Student: The target is an HTH cro/C1-type domain-containing protein, with this sequence: MKTDTQIRHVTKPGANLFLELGFPRAEAKRLQAASQKQINDTKRLKEQLMDELAAWIEQHQLKQADAAEILMVSRSRVSDVMNRKTSKVTIDTLVEMLSRIGKPVRLVIGR
The starting design is a 66-residue minibinder: QKKLYEFLFEFEEDEDAREEQTQLIKQFIKIIGEYFGIDPEEVEELIKELKEAVKKGKPFRLRIIL

The two are predicted to dock like this:
């Protein structure tokens, strides 16, 4: 027969899951913040790549269908870029799109 | 003494919010897996179950014995 404690939790937006597991309050806060920062960093990188693509599309006054043909992606992906739908496009795809328009991406690691 | 933890995740209707929520849950699973030494194969199975629940639009139930 088990003597363990069973925890049942319906997750609310913003809930600290590490705190629910019993991590010390300071450590739980740090882990949640680090996780959120990692997600935000990826989102910010995608937005930077999308900004470059959107600027190119606007500079050349391209219709989205024409941009999609040049970039070799669906029109939906071009719309996602224009609307900064970061969840819909991978970094790999964004890098490939930029390469096709002569803007190869080089990695710069922050210090 | 081992403890059973159970979390029930109900996913957001907004697609962008749902994806962020999914990534946070995935990271949570990976972090606790490393912290408590959970078998990597078990961690991957939990992540697979998370992705399937999101795809089917069903709540994800996470049960961990630590």
């Amino acid at each position: 027969m088990k003597t363990d404690t069973q925890i049942r939790h319906v997750t609310k937006p913003g809930a600290n899951l590490f705190l629910e597991l019993g991590f010390p309050r300071a450590e739980a806060k740090r882990l949640q913040a680090a996780s959120q920062k990692q997600i935000n960093d990826t989102k910010r990188l995608k937005e930077q790549l999308m900004d470059e693509l959107a600027a190119w599309i606007e500079q050349h006054q391209l219709k989205q269908a024409d941009a999609a043909e040049i970039l070799m992606v669906s029109r939906s992906r071009v719309s996602d870029v224009m609307n900064r739908k970061t969840s819909k496009v991978t970094i790999d795809t964004l890098v490939e799109m930029l390469s096709r328009i002569g803007k190869p991406v080089r990695l710069v690691i922050g210090r | 003494q081992k403890k059973l933890y159970e979390f029930l995740f109900e996913f957001e209707e907004d697609e962008d919010a749902r994806e962020e929520q999914t990534q946070l849950i995935k990271q949570f699973i990976k972090i606790i897996g490393e912290y408590f030494g959970i078998d990597p194969e078990e961690v991957e199975e939990l992540i697979k179950e998370l992705k399937e629940a999101v795809k089917k639009g069903k709540p994800f139930r996470l049960r961990i014995i630590l």
How does it sit?

Tutor: Its first strand pairs with the target's strand around Ile7 and His9, while its first helix lies along target Ser35 and Ile39. Binder Phe7 and Phe28 meet a hydrophobic patch around target Leu17 and Leu21. All structures and binding effects here are computed and would need experimental confirmation.

Student: Taking that design as the reference, what is the verdict on binder aspartate 16 to glutamate: tighter, looser or the same?

Tutor: The same, by prediction. Asp16 has a salt bridge to target Lys85 and a hydrogen bond to Ser87. The longer glutamate rests against Lys85 and bonds to the target's Thr86 backbone, apparently an even trade.

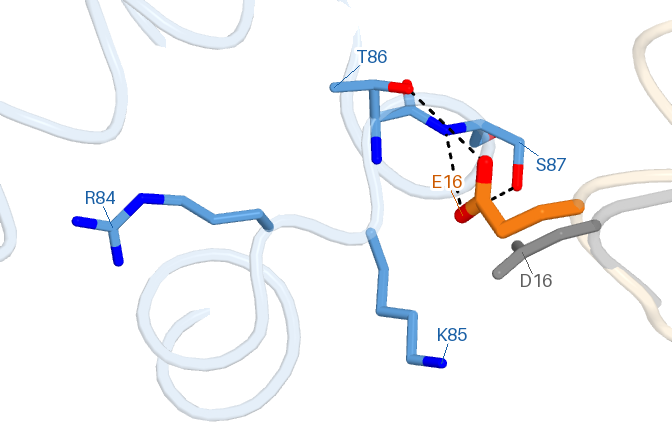
Aspartate 16 to glutamate near target Lys85, Thr86 and Ser87, with the old side chain gray, the new orange and the target blue. Each close-up shows one of several predicted models, with close polar atoms joined by dashes; the text goes by what most predictions agree on, which may be fewer bonds.

Student: Any penalty from glutamate 6 to glutamine, phenylalanine 7 to arginine, glutamate 10 to tryptophan and phenylalanine 36 to leucine?

Tutor: Yes, a predicted penalty. Gln6 loses the salt bridge to target Arg8, and strand pairing frays. Arg7 pairs with target Glu20 but leaves Leu17 and Leu21, while Leu36 loses target Phe23. Any of these could contribute.

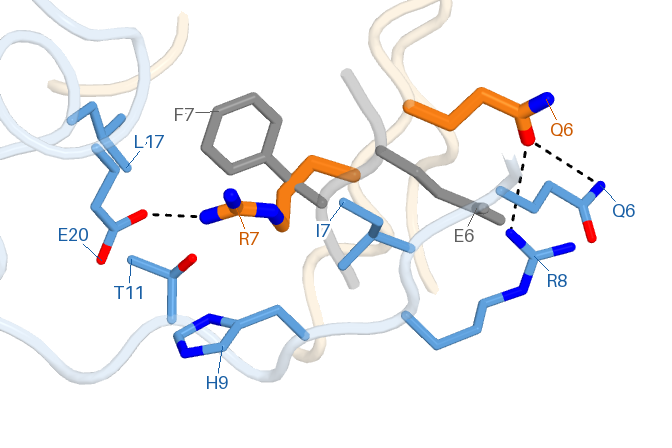
Phenylalanine 7 to arginine and glutamate 6 to glutamine near target Arg8, His9 and Glu20.

Student: Are lysine 3 to leucine, glutamine 27 to tyrosine and isoleucine 32 to methionine bad news?

Tutor: Yes, predicted binding suffers badly. Gln27 normally bonds to target Gln38, and Ile32 touches target Leu21. No reliable bound arrangement emerges, so contacts cannot identify the cause.

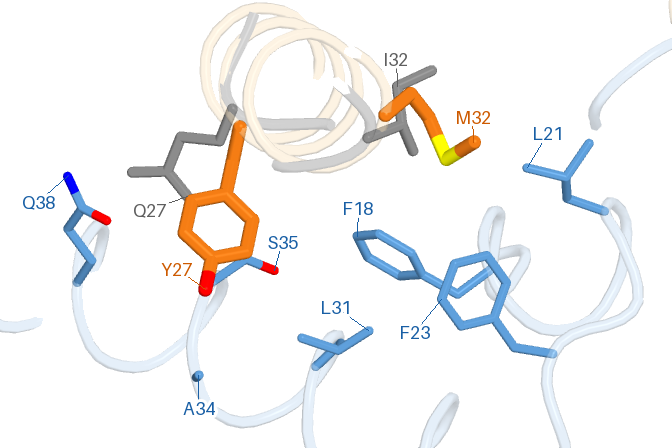
Glutamine 27 to tyrosine and isoleucine 32 to methionine near target Leu21, Ser35 and Gln38.

Student: With leucine 4 to aspartate, phenylalanine 7 to isoleucine, glutamate 19 to glutamine and phenylalanine 36 to methionine, is the variant tighter or looser?

Tutor: Far looser, as modelled, with its placement uncertain. Aspartate generally suits strands poorly and both aromatic rings contact the target in the reference, but no swap is isolated.

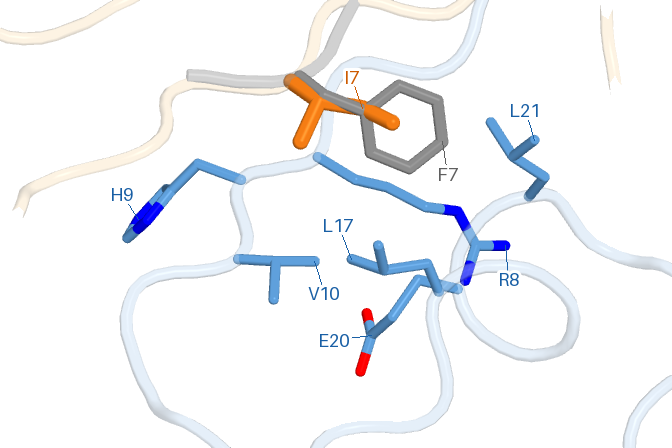
Phenylalanine 7 to isoleucine near target His9, Leu17 and Leu21.

Student: Would I regret ordering glutamine 27 to isoleucine?

Tutor: No, predicted binding improves. Isoleucine gives up the hydrogen bond to target Gln38 but nestles against Ser35, Gln38 and Ile39. Nonpolar contact probably repays that loss. This becomes the reference.

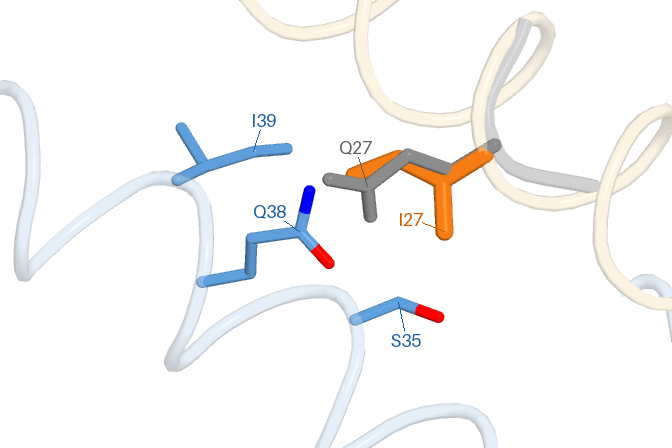
Glutamine 27 to isoleucine near target Ser35, Gln38 and Ile39.

Student: Your verdict on phenylalanine 7 to glutamine, leucine 8 to alanine, phenylalanine 28 to valine and phenylalanine 36 to leucine?

Tutor: Looser, by prediction. Gln7 adds hydrogen bonds to target Thr11 and Glu20, but the smaller residues at 8, 28 and 36 lose target Val10, Leu21 and Phe23, respectively. The thinner hydrophobic contact is a plausible cause.

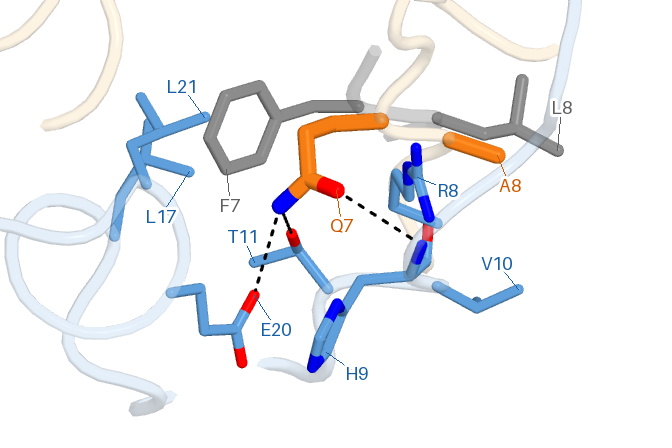
Phenylalanine 7 to glutamine and leucine 8 to alanine near target His9, Val10, Thr11 and Glu20.

Student: Any penalty from phenylalanine 7 to leucine, phenylalanine 28 to tyrosine and isoleucine 64 to leucine?

Tutor: Yes, a large predicted one, leaving no dependable complex to inspect. Both phenylalanines normally touch target Leu21, so altering them together may disrupt that patch.

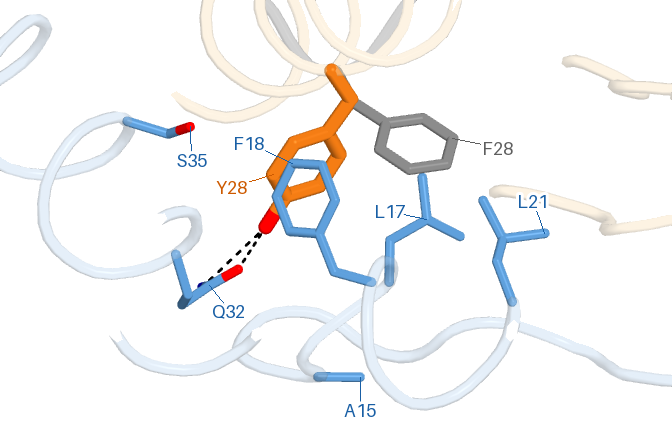
Phenylalanine 28 to tyrosine near target Leu17, Phe18 and Leu21.

Student: Are leucine 4 to tyrosine, glutamate 6 to isoleucine, glutamate 15 to tyrosine and tyrosine 35 to tryptophan bad news?

Tutor: Yes, modelled binding suffers. Ile6 makes a backbone bond to target His9, but Tyr4 finds no lasting partner and Tyr15 forfeits the salt bridge to target Lys88. Binder positions 35 and 36 both lose target Phe23, which may matter.

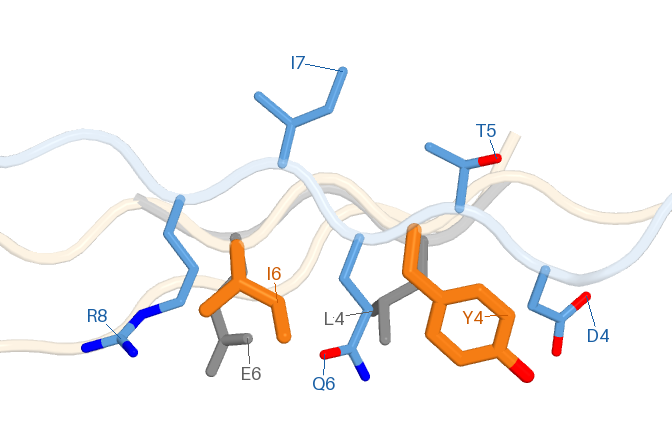
Glutamate 6 to isoleucine and leucine 4 to tyrosine near target Thr5, Gln6 and Arg8.

Student: Is the glutamate 12 to isoleucine variant tighter or looser than the reference?

Tutor: Neither; predicted affinity is about level. Either side chain touches target Pro13 from a binder loop, so extra hydrophobicity seems to add little.

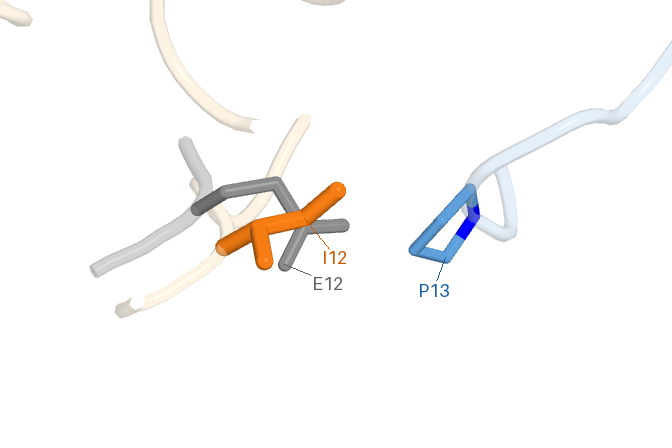
Glutamate 12 to isoleucine beside target Pro13.

Student: Would I regret tyrosine 5 to histidine, leucine 8 to isoleucine and glutamate 19 to histidine?

Tutor: No, computed binding improves. His5 keeps target Leu21, adds Ile7 and hydrogen-bonds to His9. Ile8, a good strand former, shifts from target Val10 to Arg8, and His19 stays against target Ser87. Better strand pairing may explain it, though credit is unresolved. All three enter the reference.

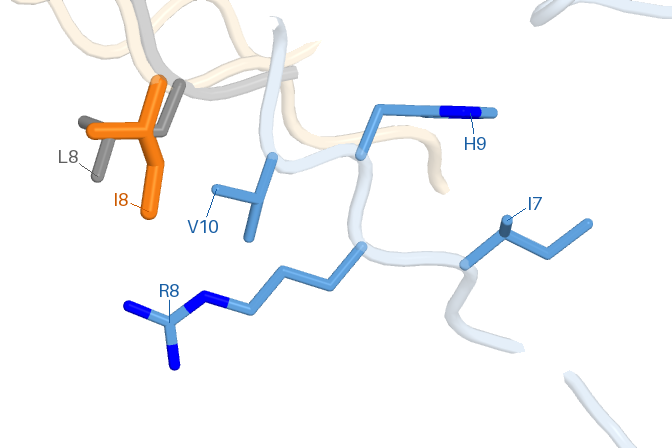
Leucine 8 to isoleucine near target Arg8, His9 and Val10.

Student: On this reference, what is the verdict on aspartate 16 to glutamate?

Tutor: The same predicted binding. Both acids hydrogen-bond to target Ser87, so either length appears to serve.

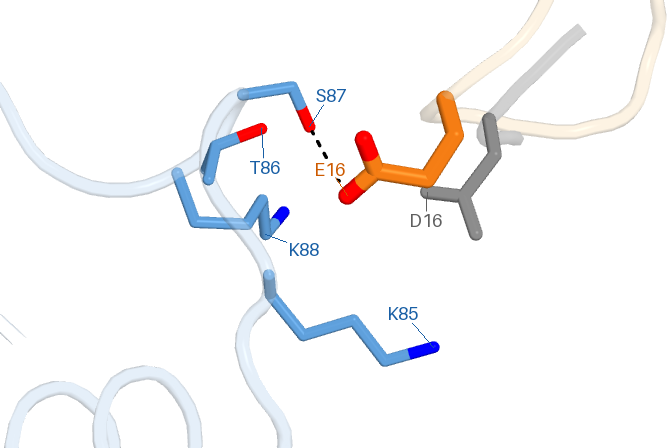
Aspartate 16 to glutamate near target Lys85 and Ser87.

Student: Any penalty from glutamate 20 to aspartate?

Tutor: None predicted, and no bonus either. The shorter acid leaves target Gln36 and Ile39 but forms a salt bridge with Lys43, which presumably compensates.

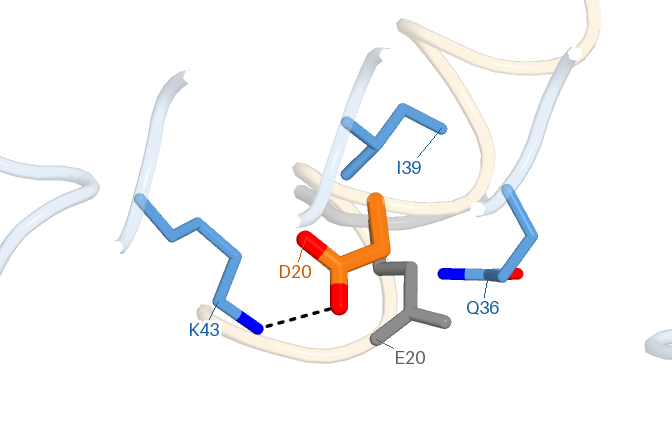
Glutamate 20 to aspartate near target Gln36, Ile39 and Lys43.

Student: Is glutamate 15 to tyrosine, alone, bad news?

Tutor: No, the prediction is neutral. The ring lies against target Ser87 and Lys88, replacing the salt bridge to Lys88. That charge pair looks dispensable.

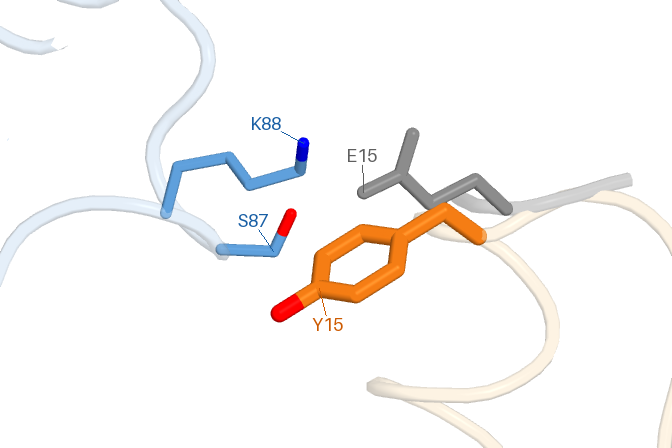
Glutamate 15 to tyrosine beside target Ser87 and Lys88.

Student: Is phenylalanine 7 to glutamine, alone, tighter or looser than the reference?

Tutor: Far looser, as modelled. The ring touches target His9, Thr11, Leu17 and Leu21, whereas glutamine offers only a hydrogen bond to target Glu20. A polar bond evidently cannot replace that broad contact.

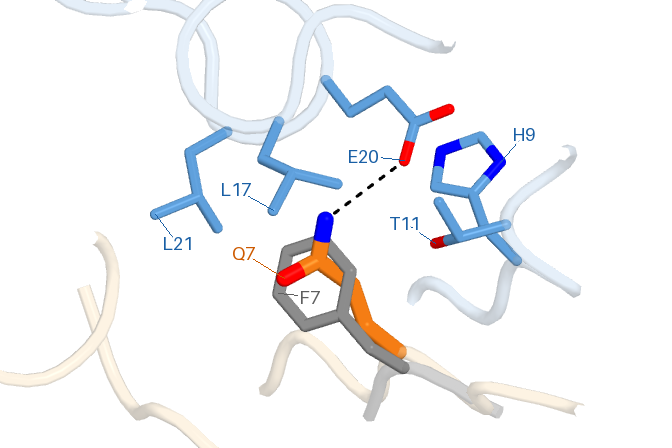
Phenylalanine 7 to glutamine near target His9, Leu17, Glu20 and Leu21.

Student: Would I regret lysine 3 to arginine, aspartate 16 to glutamate, isoleucine 27 to asparagine and tyrosine 35 to arginine?

Tutor: No, predicted binding improves. Arg3 adds target Thr5, and Glu16 keeps target Ser87. Asn27 trades nonpolar contact for hydrogen bonds to target Ser35 and Gln38. Arg35 stays against target Phe23 while gaining a salt bridge to Glu27. Glu16 is neutral alone, so the others probably supply the gain. All four join the reference.

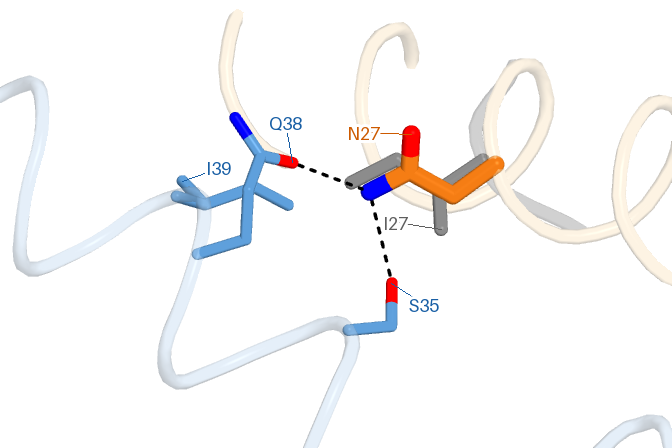
Isoleucine 27 to asparagine near target Ser35, Gln38 and Ile39.

Student: Your verdict on glutamate 15 to aspartate, glutamine 21 to tyrosine and isoleucine 32 to valine?

Tutor: About the same, by prediction. Asp15 keeps the salt bridge to target Lys88. Tyr21 newly reaches target Thr11 and Pro13, while the smaller Val32 loses target Phe18 and Phe23. Gains and losses may cancel.

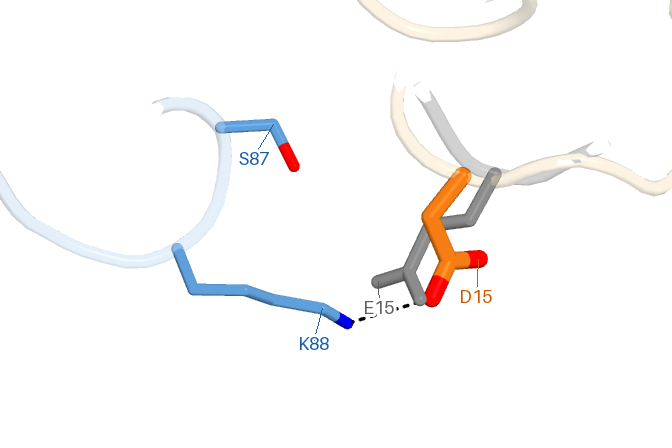
Glutamate 15 to aspartate beside target Ser87 and Lys88.

Student: Any penalty from arginine 3 to glutamate, glutamate 15 to valine and phenylalanine 28 to tyrosine?

Tutor: Yes, a computed penalty. Glu3 loses target Thr5, and Val15 only grazes target Lys88. Tyr28 leaves target Leu21 and hydrogen-bonds to Gln32 and the nearby target backbone. Its hydroxyl may draw the ring out of place, but that swap isn't isolated.

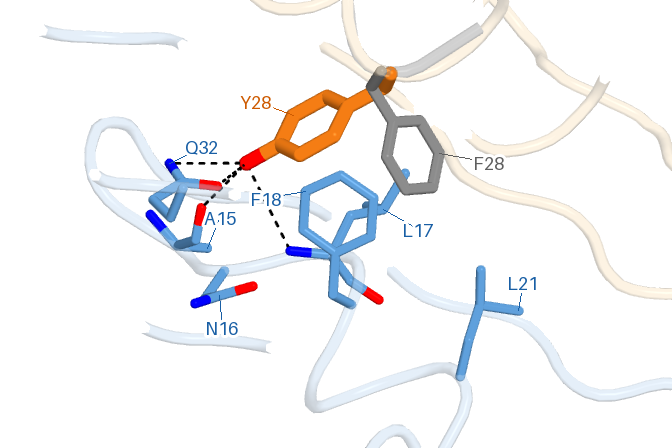
Phenylalanine 28 to tyrosine near target Leu17, Phe18, Leu21 and Gln32.

Student: Are arginine 3 to lysine, leucine 24 to methionine, glutamate 44 to aspartate and isoleucine 64 to leucine bad news?

Tutor: No, they are predicted to be neutral. Met24 adds target Gln32 and Gln36 to the leucine's Ser35 and Ile39, while Lys3 loses Thr5 and just brushes target Ile7. Binder positions 44 and 64 make no lasting target contact. The reference stands.

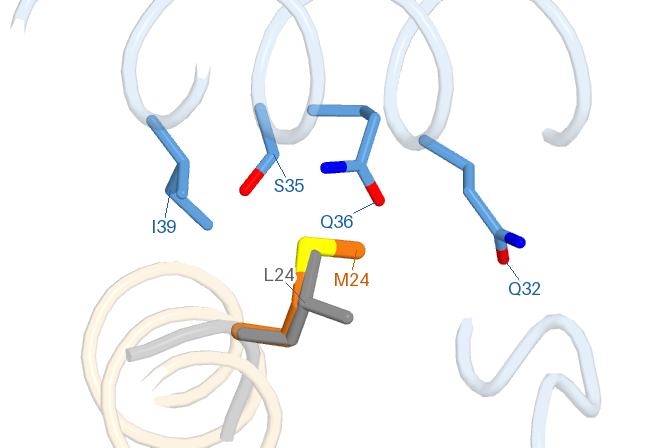
Leucine 24 to methionine near target Gln32, Ser35, Gln36 and Ile39.

Student: Which design is best overall?

Tutor: The reference carrying Arg3, His5, Ile8, Glu16, His19, Asn27 and Arg35, predicted to bind far better than the start: QKRLHEFIFEFEEDEEARHEQTQLIKNFIKIIGERFGIDPEEVEELIKELKEAVKKGKPFRLRIIL

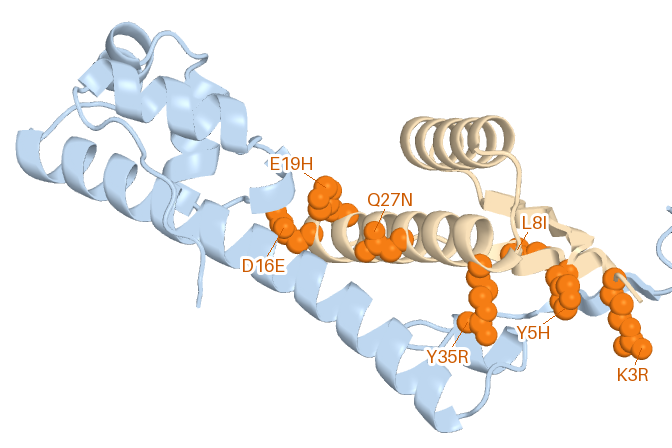
The final complex, with the target pale blue, the binder pale orange and side chains that differ from the start as orange spheres.

Student: So what does this target want?

Tutor: The predictions favor a binder strand, positions 4 to 8, paired with the target's from Thr5 to Thr11, and hydrophobic cover for target Leu17, Phe18, Leu21 and Phe23. Binder Phe7 has the clearest support, with Phe28, Ile32 and Phe36 completing that cover.

At the rim, the favored design has His5 bonding to target His9, Glu6 pairing with target Arg8, and Arg35 with target Glu27. Binder position 27 can use isoleucine's nonpolar contact or, alongside other swaps, asparagine's hydrogen bonds. Binder positions 12, 15, 16 and 20 tolerate the single swaps seen there.

Above all, the predictions argue against trading Phe7's ring for a polar side chain. Variants replacing Phe28 or Phe36 also fare worse, though always with other swaps present.